Engineer: The target is a mobile element protein from Bradyrhizobium.

Target sequence: MPDLDTVRRDIQYMRVQVGRQRREMLTLREAGISTGSAEALLGRMLDKVDGLCAQRDRLKRDLPQARPKVLGGRSW

Starting antibody Fv: VH: QVQLVQSGAEVKKPGASVKVSCKASGYDFTDLPSNWVRQAPGQGLEWMGEIFPGNGATYYDEKFQGRVTMTRDTSISTAYMELSRLRSDDTAVYYCARPVGPTQTGMDYWGQGTTVTVSS VL: DIQMTQSPSFLSASVGDRVTITCRASQSIIYFVAWYQQKPEKAPKRLIYKASSRASGVPSRFSGSGSGTEFTLTISSLQPEDFATYYCQQDFDYPYTFGQGTKLEIK

A model of the two together, with the target as the first chain:
Amino acid sequence: MPDLDTVRRDIQYMRVQVGRQRREMLTLREAGISTGSAEALLGRMLDKVDGLCAQRDRLKRDLPQARPKVLGGRSW
Amino acid sequence: QVQLVQSGAEVKKPGASVKVSCKASGYDFTDLPSNWVRQAPGQGLEWMGEIFPGNGATYYDEKFQGRVTMTRDTSISTAYMELSRLRSDDTAVYYCARPVGPTQTGMDYWGQGTTVTVSS
Amino acid sequence: DIQMTQSPSFLSASVGDRVTITCRASQSIIYFVAWYQQKPEKAPKRLIYKASSRASGVPSRFSGSGSGTEFTLTISSLQPEDFATYYCQQDFDYPYTFGQGTKLEIK
């Protein structure tokens, strides 16, 4: 079972990949190339992002609340 | 409840800088980007840029590149937008806004707006 | 940059009317369009996302349609509280540009 940090990293990775996919679709459109399969892939990637976000939210609810944050570092 | 509360109105002279704050509550600030949108008097909405608070990554509209800096302080869930070398046509209401998700479709929550007036 | 062109810029209508506002993208954005309502001195409120999905709490008289480059917002029976300015926005690629707006006024 992935931990919260892993799920957050996967969300950031997927955000970058979704952005690249959107830009690739603009490039295909400008070249007159069909975007049907690229649109389907984008849909699956967005579904994965939604699933990761739900998993993150579930993991956040299950976290034990740690003690309050310690005051910042030493005086220097 | 999700809220975005912005700093108060500013009056500036041409050539000065302004820094607007946006304090987020009701959600985990680091999970979603913060967007900045402005609206000059009687004009439409203009997207300025965004910051992803988790790692501080930014994207600015080219129109503002070199004059805008977006930052955040995750310890107080606050985003900042600083616009430098102000001119009279920077007079506007500045909004922060939150998208629905990290790859997002639209802004579902908005701050109340911060009026910035630039006059000589 | 992807340009968003709204029409009309101004629309005069009566309570009970059906109105349609159009937004056109300079490149295909599939369905990555949101629609907002803005009343004077207030922040915008999201009405529609993904071209046709109604945001939570938005009355069913608001609907969106379209894909690719041409999108519409329809208000099926105008109410007094619907007189406002309406904006489309694409969020397909940076920068996330808005249309210039449509001011809807009482006839």

All structures and binding effects discussed here are computed predictions, and none has been measured.

The first step is HC F52→R, with HC and LC marking the antibody's heavy and light chains, each numbered sequentially. What happens?

Analyst: HC F52, in CDR-H2, only grazes target Q12, yet the edit is expected to reduce affinity sharply. No reliable binding arrangement emerges. Arginine may be unwelcome because it brings a positive charge near target R15. The starting design remains the template, the design on which edits are made.

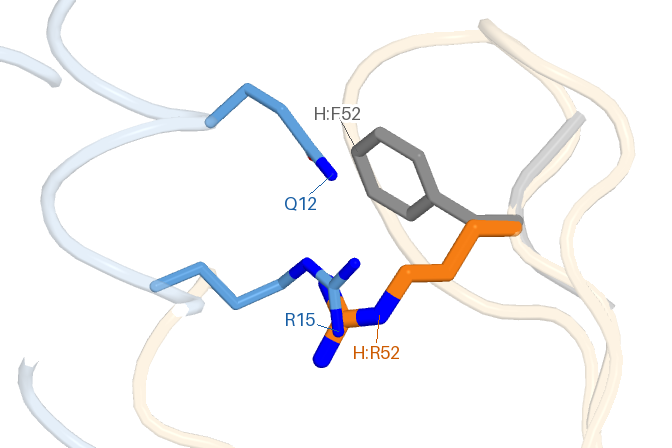
HC F52→R is overlaid on the template's pose near target Q12 and R15, with the old side chain gray, the new one orange and target residues blue. Each close-up shows one of several predicted models, with close polar atoms joined by dashes; the discussion ignores those that don't recur across predictions.

Engineer: What about HC D28→G / LC Q27→Y?

Analyst: HC D28, in CDR-H1, forms salt bridges with target R8 and K60 and rests against K60. LC Q27, in CDR-L1, brushes target L26 and E30. The pair is expected to hurt badly, and the complex becomes uncertain. Losing an acid that serves two basic residues is a plausible cause, though the tyrosine could contribute.

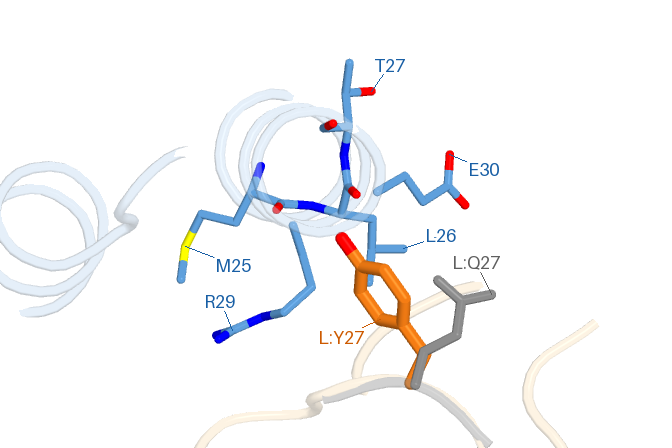
LC Q27→Y is overlaid on the template's pose beside target L26, R29 and E30.

Engineer: How does HC T103→F / LC F32→E fare?

Analyst: HC T103, in CDR-H3, nestles among target R15, V18, L46 and V49, with a backbone hydrogen bond to R22. LC F32, in CDR-L1, lies against target R22 and L46. These edits are expected to reduce affinity greatly, leaving no dependable placement. Phenylalanine may crowd the threonine's site, or glutamate may suit the target leucine poorly.

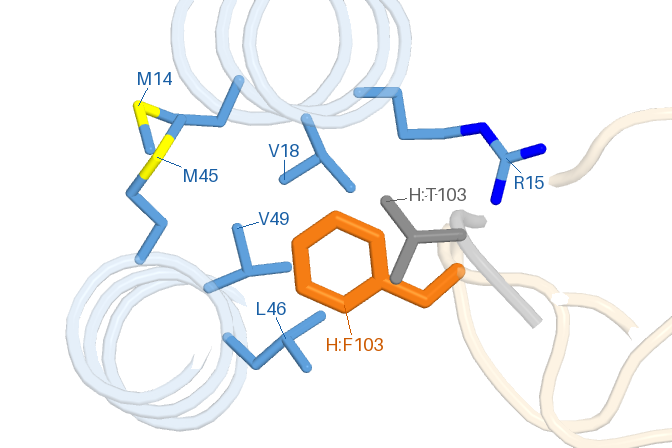
HC T103→F is shown with target R15, V18, L46 and V49.

Engineer: And HC P102→M / LC F92→D?

Analyst: HC P102, in CDR-H3, contacts target I11 and C53, while LC F92, in CDR-L3, covers target R22, M25 and L26. This step is expected to hurt severely, and its contacts cannot be trusted. It removes proline's restraint on one loop and puts a charge against a largely nonpolar patch at the other. Either might explain the loss.

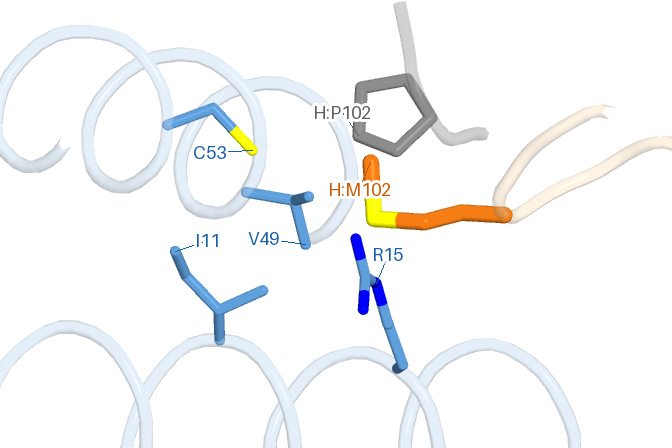
HC P102→M appears among target I11, R15, V49 and C53.

Engineer: What does HC T103→W do alone?

Analyst: It replaces the threonine tucked against target R15, V18, L46 and V49, and is expected to reduce affinity steeply. The antibody has no convincing docked position. Since this is a single edit, it suggests that a site fitted by a small, branched side chain cannot take a bulky indole ring.

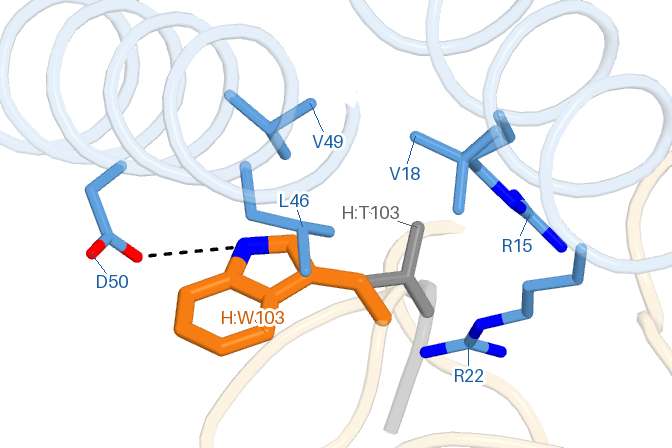
HC T103→W is shown with target R15, V18, R22, L46 and V49.

Engineer: What comes of HC D28→T / HC D31→F?

Analyst: Both CDR-H1 aspartates form salt bridges with target R8 and K60, and HC D31 also pairs with and leans on target R56. Replacing them is expected to hurt greatly, with no credible complex to inspect. The likely reason is that this basic cluster loses two negative partners, but each edit's share is unknown.

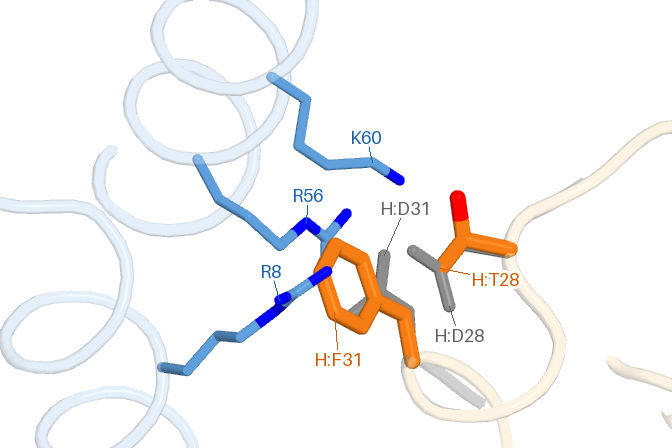
HC D28→T / HC D31→F is overlaid on the template's pose by target R8, R56 and K60.

Engineer: The next step is HC F52→Q / HC P102→D. What is predicted?

Analyst: HC F52 lightly touches target Q12, and HC P102 sits against target I11 and C53. Together the edits are expected to reduce affinity by a wide margin, and the binding geometry is unresolved. Burying aspartate on that nonpolar surface could be costly, although losing the aromatic ring may matter too.

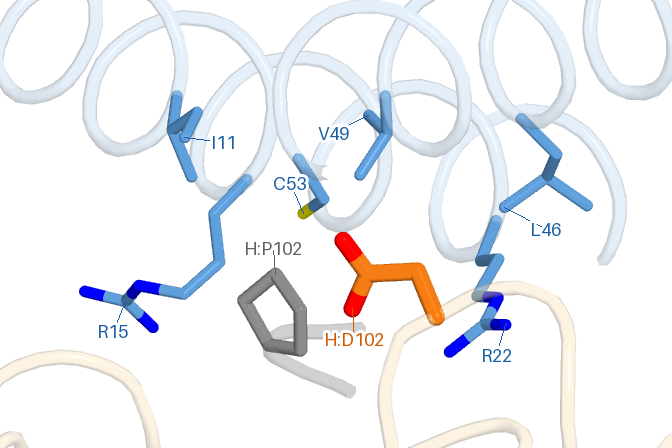
HC P102→D is overlaid on the template's pose near target I11, R15 and C53.

Engineer: How about LC F92→L?

Analyst: The phenylalanine spans target R22, M25 and L26. Although leucine is also hydrophobic, the swap is expected to hurt badly and gives no trustworthy arrangement. This patch seems to need more than nonpolar character, perhaps the reach and flat face of a ring.

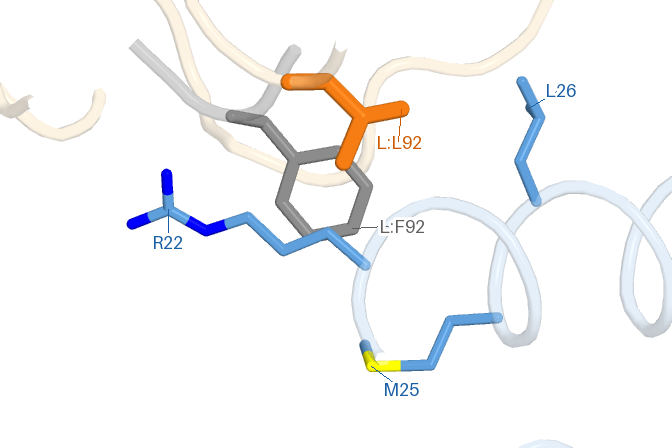
LC F92→L is shown beside target R22, M25 and L26.

Engineer: What happens with HC Y59→P?

Analyst: HC Y59, in CDR-H2, makes only glancing contact with target R23. Proline is expected to reduce affinity heavily, leaving the complex ill defined. So faint a contact hardly explains that. Proline restricts the backbone and lacks an amide hydrogen, so it may disturb the antibody's own local structure.

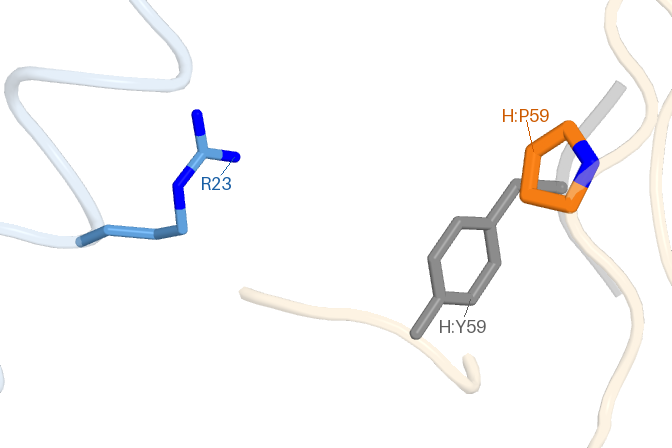
HC Y59→P is shown with target R23.

Engineer: And HC T103→W / LC S28→W?

Analyst: HC T103 occupies the site around target V18, L46 and V49, and LC S28, in CDR-L1, hydrogen bonds to target R29. The combination is expected to hurt severely, with no reliable new contacts. The HC edit already had a large predicted cost alone, so little can be learned about the LC tryptophan.

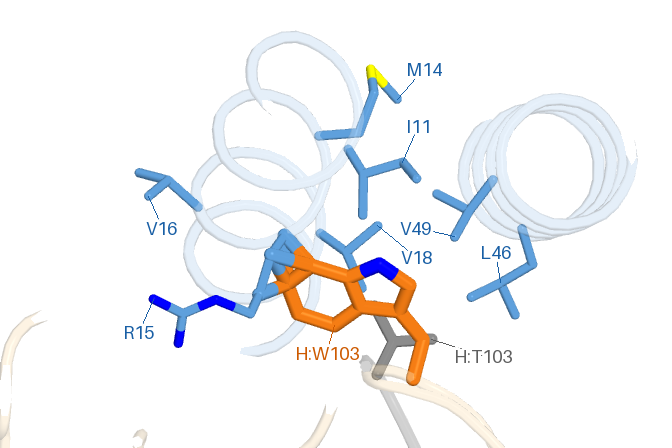
HC T103→W appears among target I11, R15, V18, L46 and V49.

Engineer: What does HC Y59→R do?

Analyst: It replaces the tyrosine that skims target R23, and is expected to enhance affinity. The new arginine lies close to target R23, a like charge, so the contacts do not explain the gain. Unlike proline, arginine can presumably preserve the local backbone, but that alone would not put it ahead of tyrosine. HC Y59→R is carried forward in the new template.

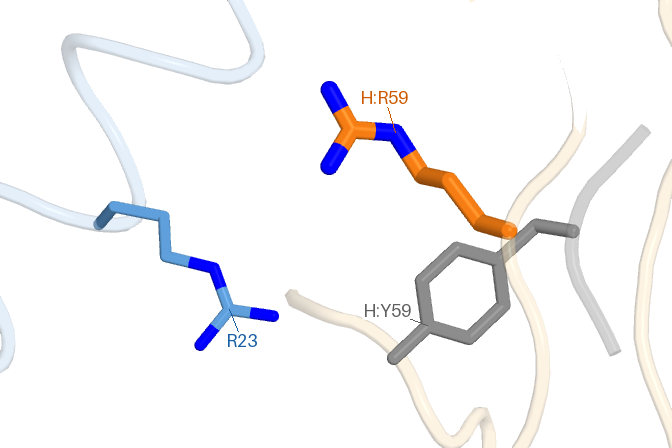
HC Y59→R is shown with target R23.

Engineer: On that template, how does HC T103→Q / LC Q27→G fare?

Analyst: HC T103 still meets target R15, V18, L46 and V49 and keeps its backbone hydrogen bond to R22. LC Q27 just reaches target L26, R29 and E30. The pair is expected to reduce affinity sharply, and no clear binding mode remains. Glutamine may be too long and polar for the threonine's site, while glycine could loosen CDR-L1.

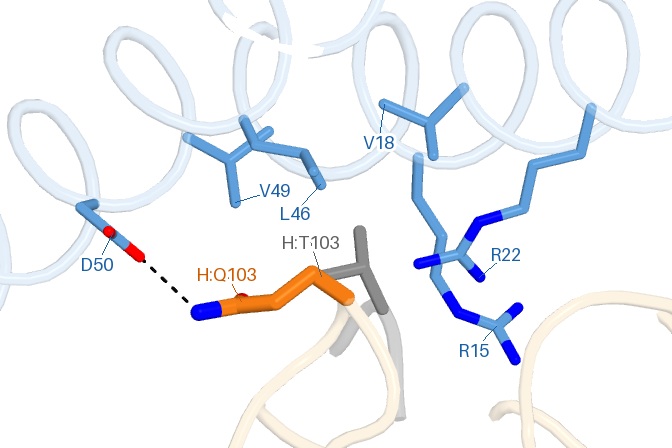
HC T103→Q is shown among target R15, V18, R22, L46 and V49.

Engineer: What about LC I30→K / LC Y94→W?

Analyst: LC I30, in CDR-L1, rests on target E39. In this template LC Y94, in CDR-L3, lies against target R23 and makes both backbone and side-chain hydrogen bonds to it. The step is expected to hurt, though less drastically than the earlier losses.

The lysine forms no salt bridge with target E39 and merely brushes M25 and L42. The tryptophan keeps only the backbone bond. Elsewhere, HC E50 gains a salt bridge with target R15, LC Q27 a hydrogen bond to target E30, and LC S28 packing against target R29. These apparently fail to offset the local losses, and the template stays.

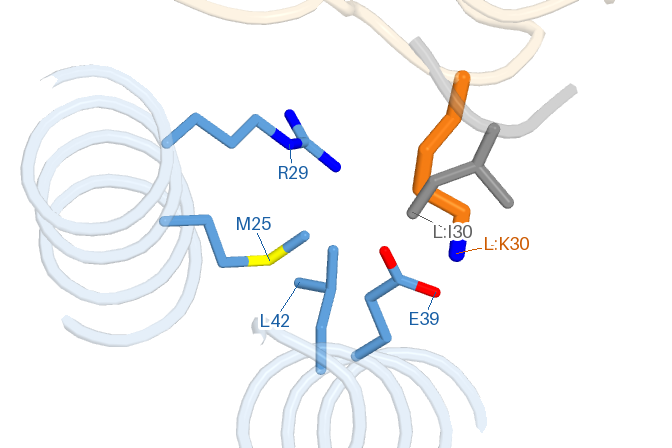
LC I30→K is shown with target M25, R29, E39 and L42.

Engineer: What is predicted for HC D28→T / HC T103→P?

Analyst: HC D28 pairs with target R8 and K60, and HC T103 combines its packing with the backbone hydrogen bond to target R22. These edits are expected to reduce affinity greatly, leaving the antibody's placement in doubt. The lost charge, a CDR-H3 reshaped by proline, or both could be responsible.

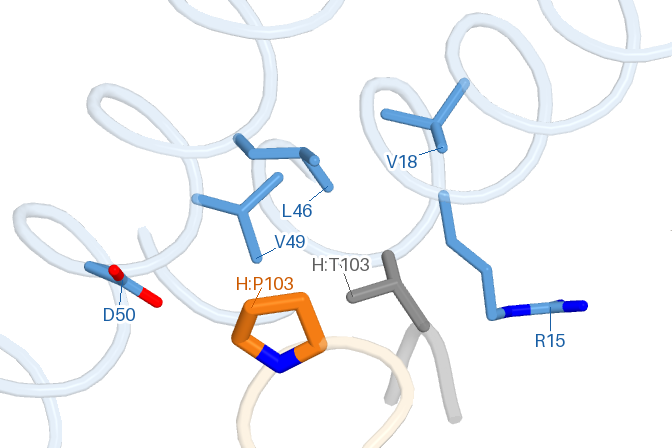
HC T103→P is overlaid on the template's pose among target R15, V18, L46 and V49.

Engineer: How does HC D31→L do by itself?

Analyst: In the current template, the aspartate bridges to target R8 and K60 and leans against R56. Leucine is expected to hurt badly and yields no dependable complex. It could offer packing, but probably cannot make up for the missing charge attraction.

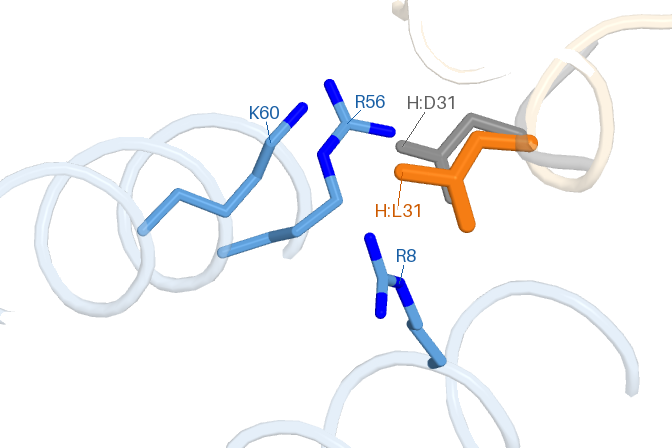
HC D31→L is overlaid on the template's pose near target R8, R56 and K60.

Engineer: And HC D31→S?

Analyst: The same contacts with target R8, R56 and K60 are at stake. Serine, too, is expected to reduce affinity steeply, with the interface unresolved. Being small and able to hydrogen bond seems insufficient without the negative charge.

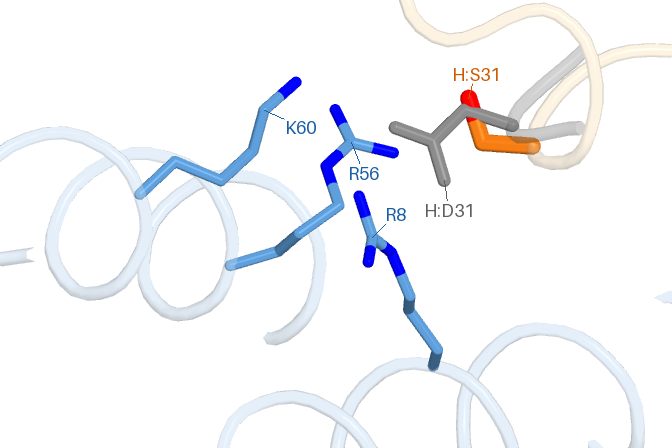
HC D31→S is overlaid on the template's pose beside target R8, R56 and K60.

Engineer: What about HC D31→K?

Analyst: This reverses the charge facing target R8, R56 and K60, and is expected to hurt severely. No convincing arrangement appears, plausibly because the cluster repels lysine. With nonpolar, polar and basic replacements all disfavored, the simplest inference is that this position needs its carboxylate.

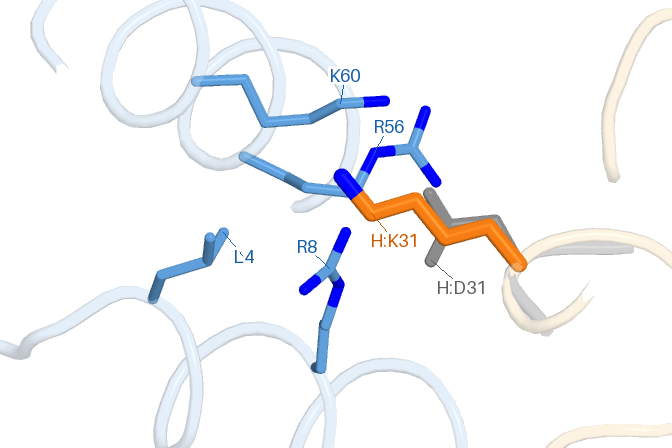
HC D31→K is overlaid on the template's pose with target L4, R8, R56 and K60.

Engineer: What happens with HC G54→L / LC F32→W?

Analyst: HC G54, in CDR-H2, has no consistent contact with the target, while LC F32 lies against target R22 and L46. The pair is expected to enhance affinity and joins the template. The leucine now rests on target R8, and the tryptophan keeps the packing with L46 but not R22. HC P102 also gains contact with target R15, and LC S28 with target R29. The larger side chains may bury more surface, but neither edit can be credited separately.

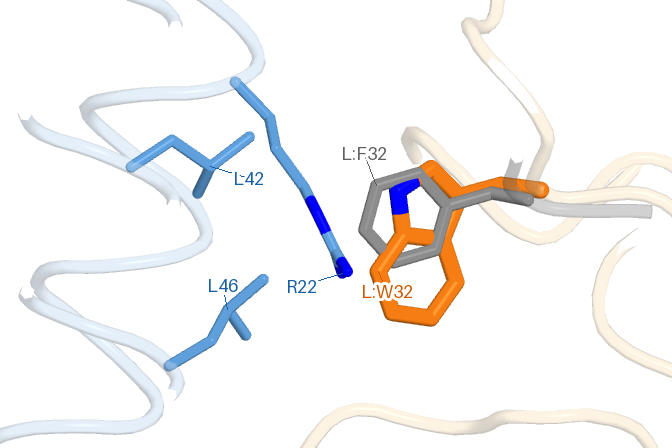
LC F32→W is shown with target R22, L42 and L46.

Engineer: Which design is best overall?

Analyst: The one carrying HC G54→L / HC Y59→R / LC F32→W. Together these edits are expected to enhance affinity greatly over the start, and the interface is predicted with confidence.

Its sequence is: VH: QVQLVQSGAEVKKPGASVKVSCKASGYDFTDLPSNWVRQAPGQGLEWMGEIFPLNGATRYDEKFQGRVTMTRDTSISTAYMELSRLRSDDTAVYYCARPVGPTQTGMDYWGQGTTVTVSS VL: DIQMTQSPSFLSASVGDRVTITCRASQSIIYWVAWYQQKPEKAPKRLIYKASSRASGVPSRFSGSGSGTEFTLTISSLQPEDFATYYCQQDFDYPYTFGQGTKLEIK

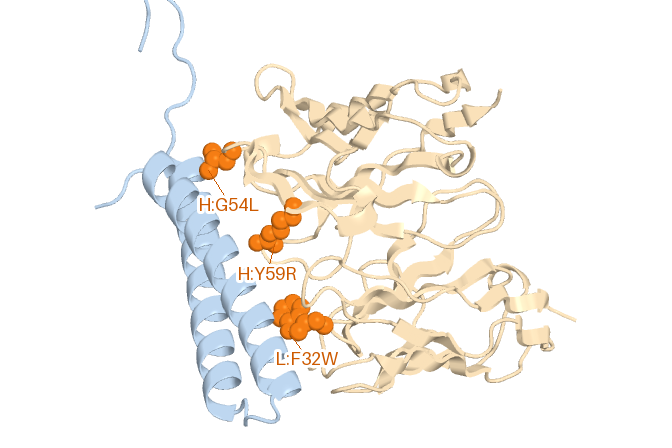
The whole final complex is shown with the target pale blue, the binder pale orange and side chains that differ from the start as orange spheres.

Engineer: What does this target want from a binder?

Analyst: The predictions favor acids facing the basic residues on its helices. HC D31 is the clearest case, and with HC D28 it serves target R8, R56 and K60, though HC D28 is only ever edited alongside another residue. In the final model, HC E50 pairs with target R15 and LC D93 with target R23, but no step tests them.

They also favor a close fit on the nonpolar patches. That means compact HC T103 against target V18, L46 and V49, aromatic LC F92 over target R22, M25 and L26, and, less certainly, HC P102 against target I11 and C53. Paired edits support keeping LC I30 with LC Y94, and adding hydrophobic HC L54 with LC W32. Arginine is favored at HC 59, for reasons the contacts leave open.

The predictions argue against removing the CDR-H1 acids, enlarging HC T103, trading away the ring of LC F92, or placing arginine at HC 52 or proline at HC 59.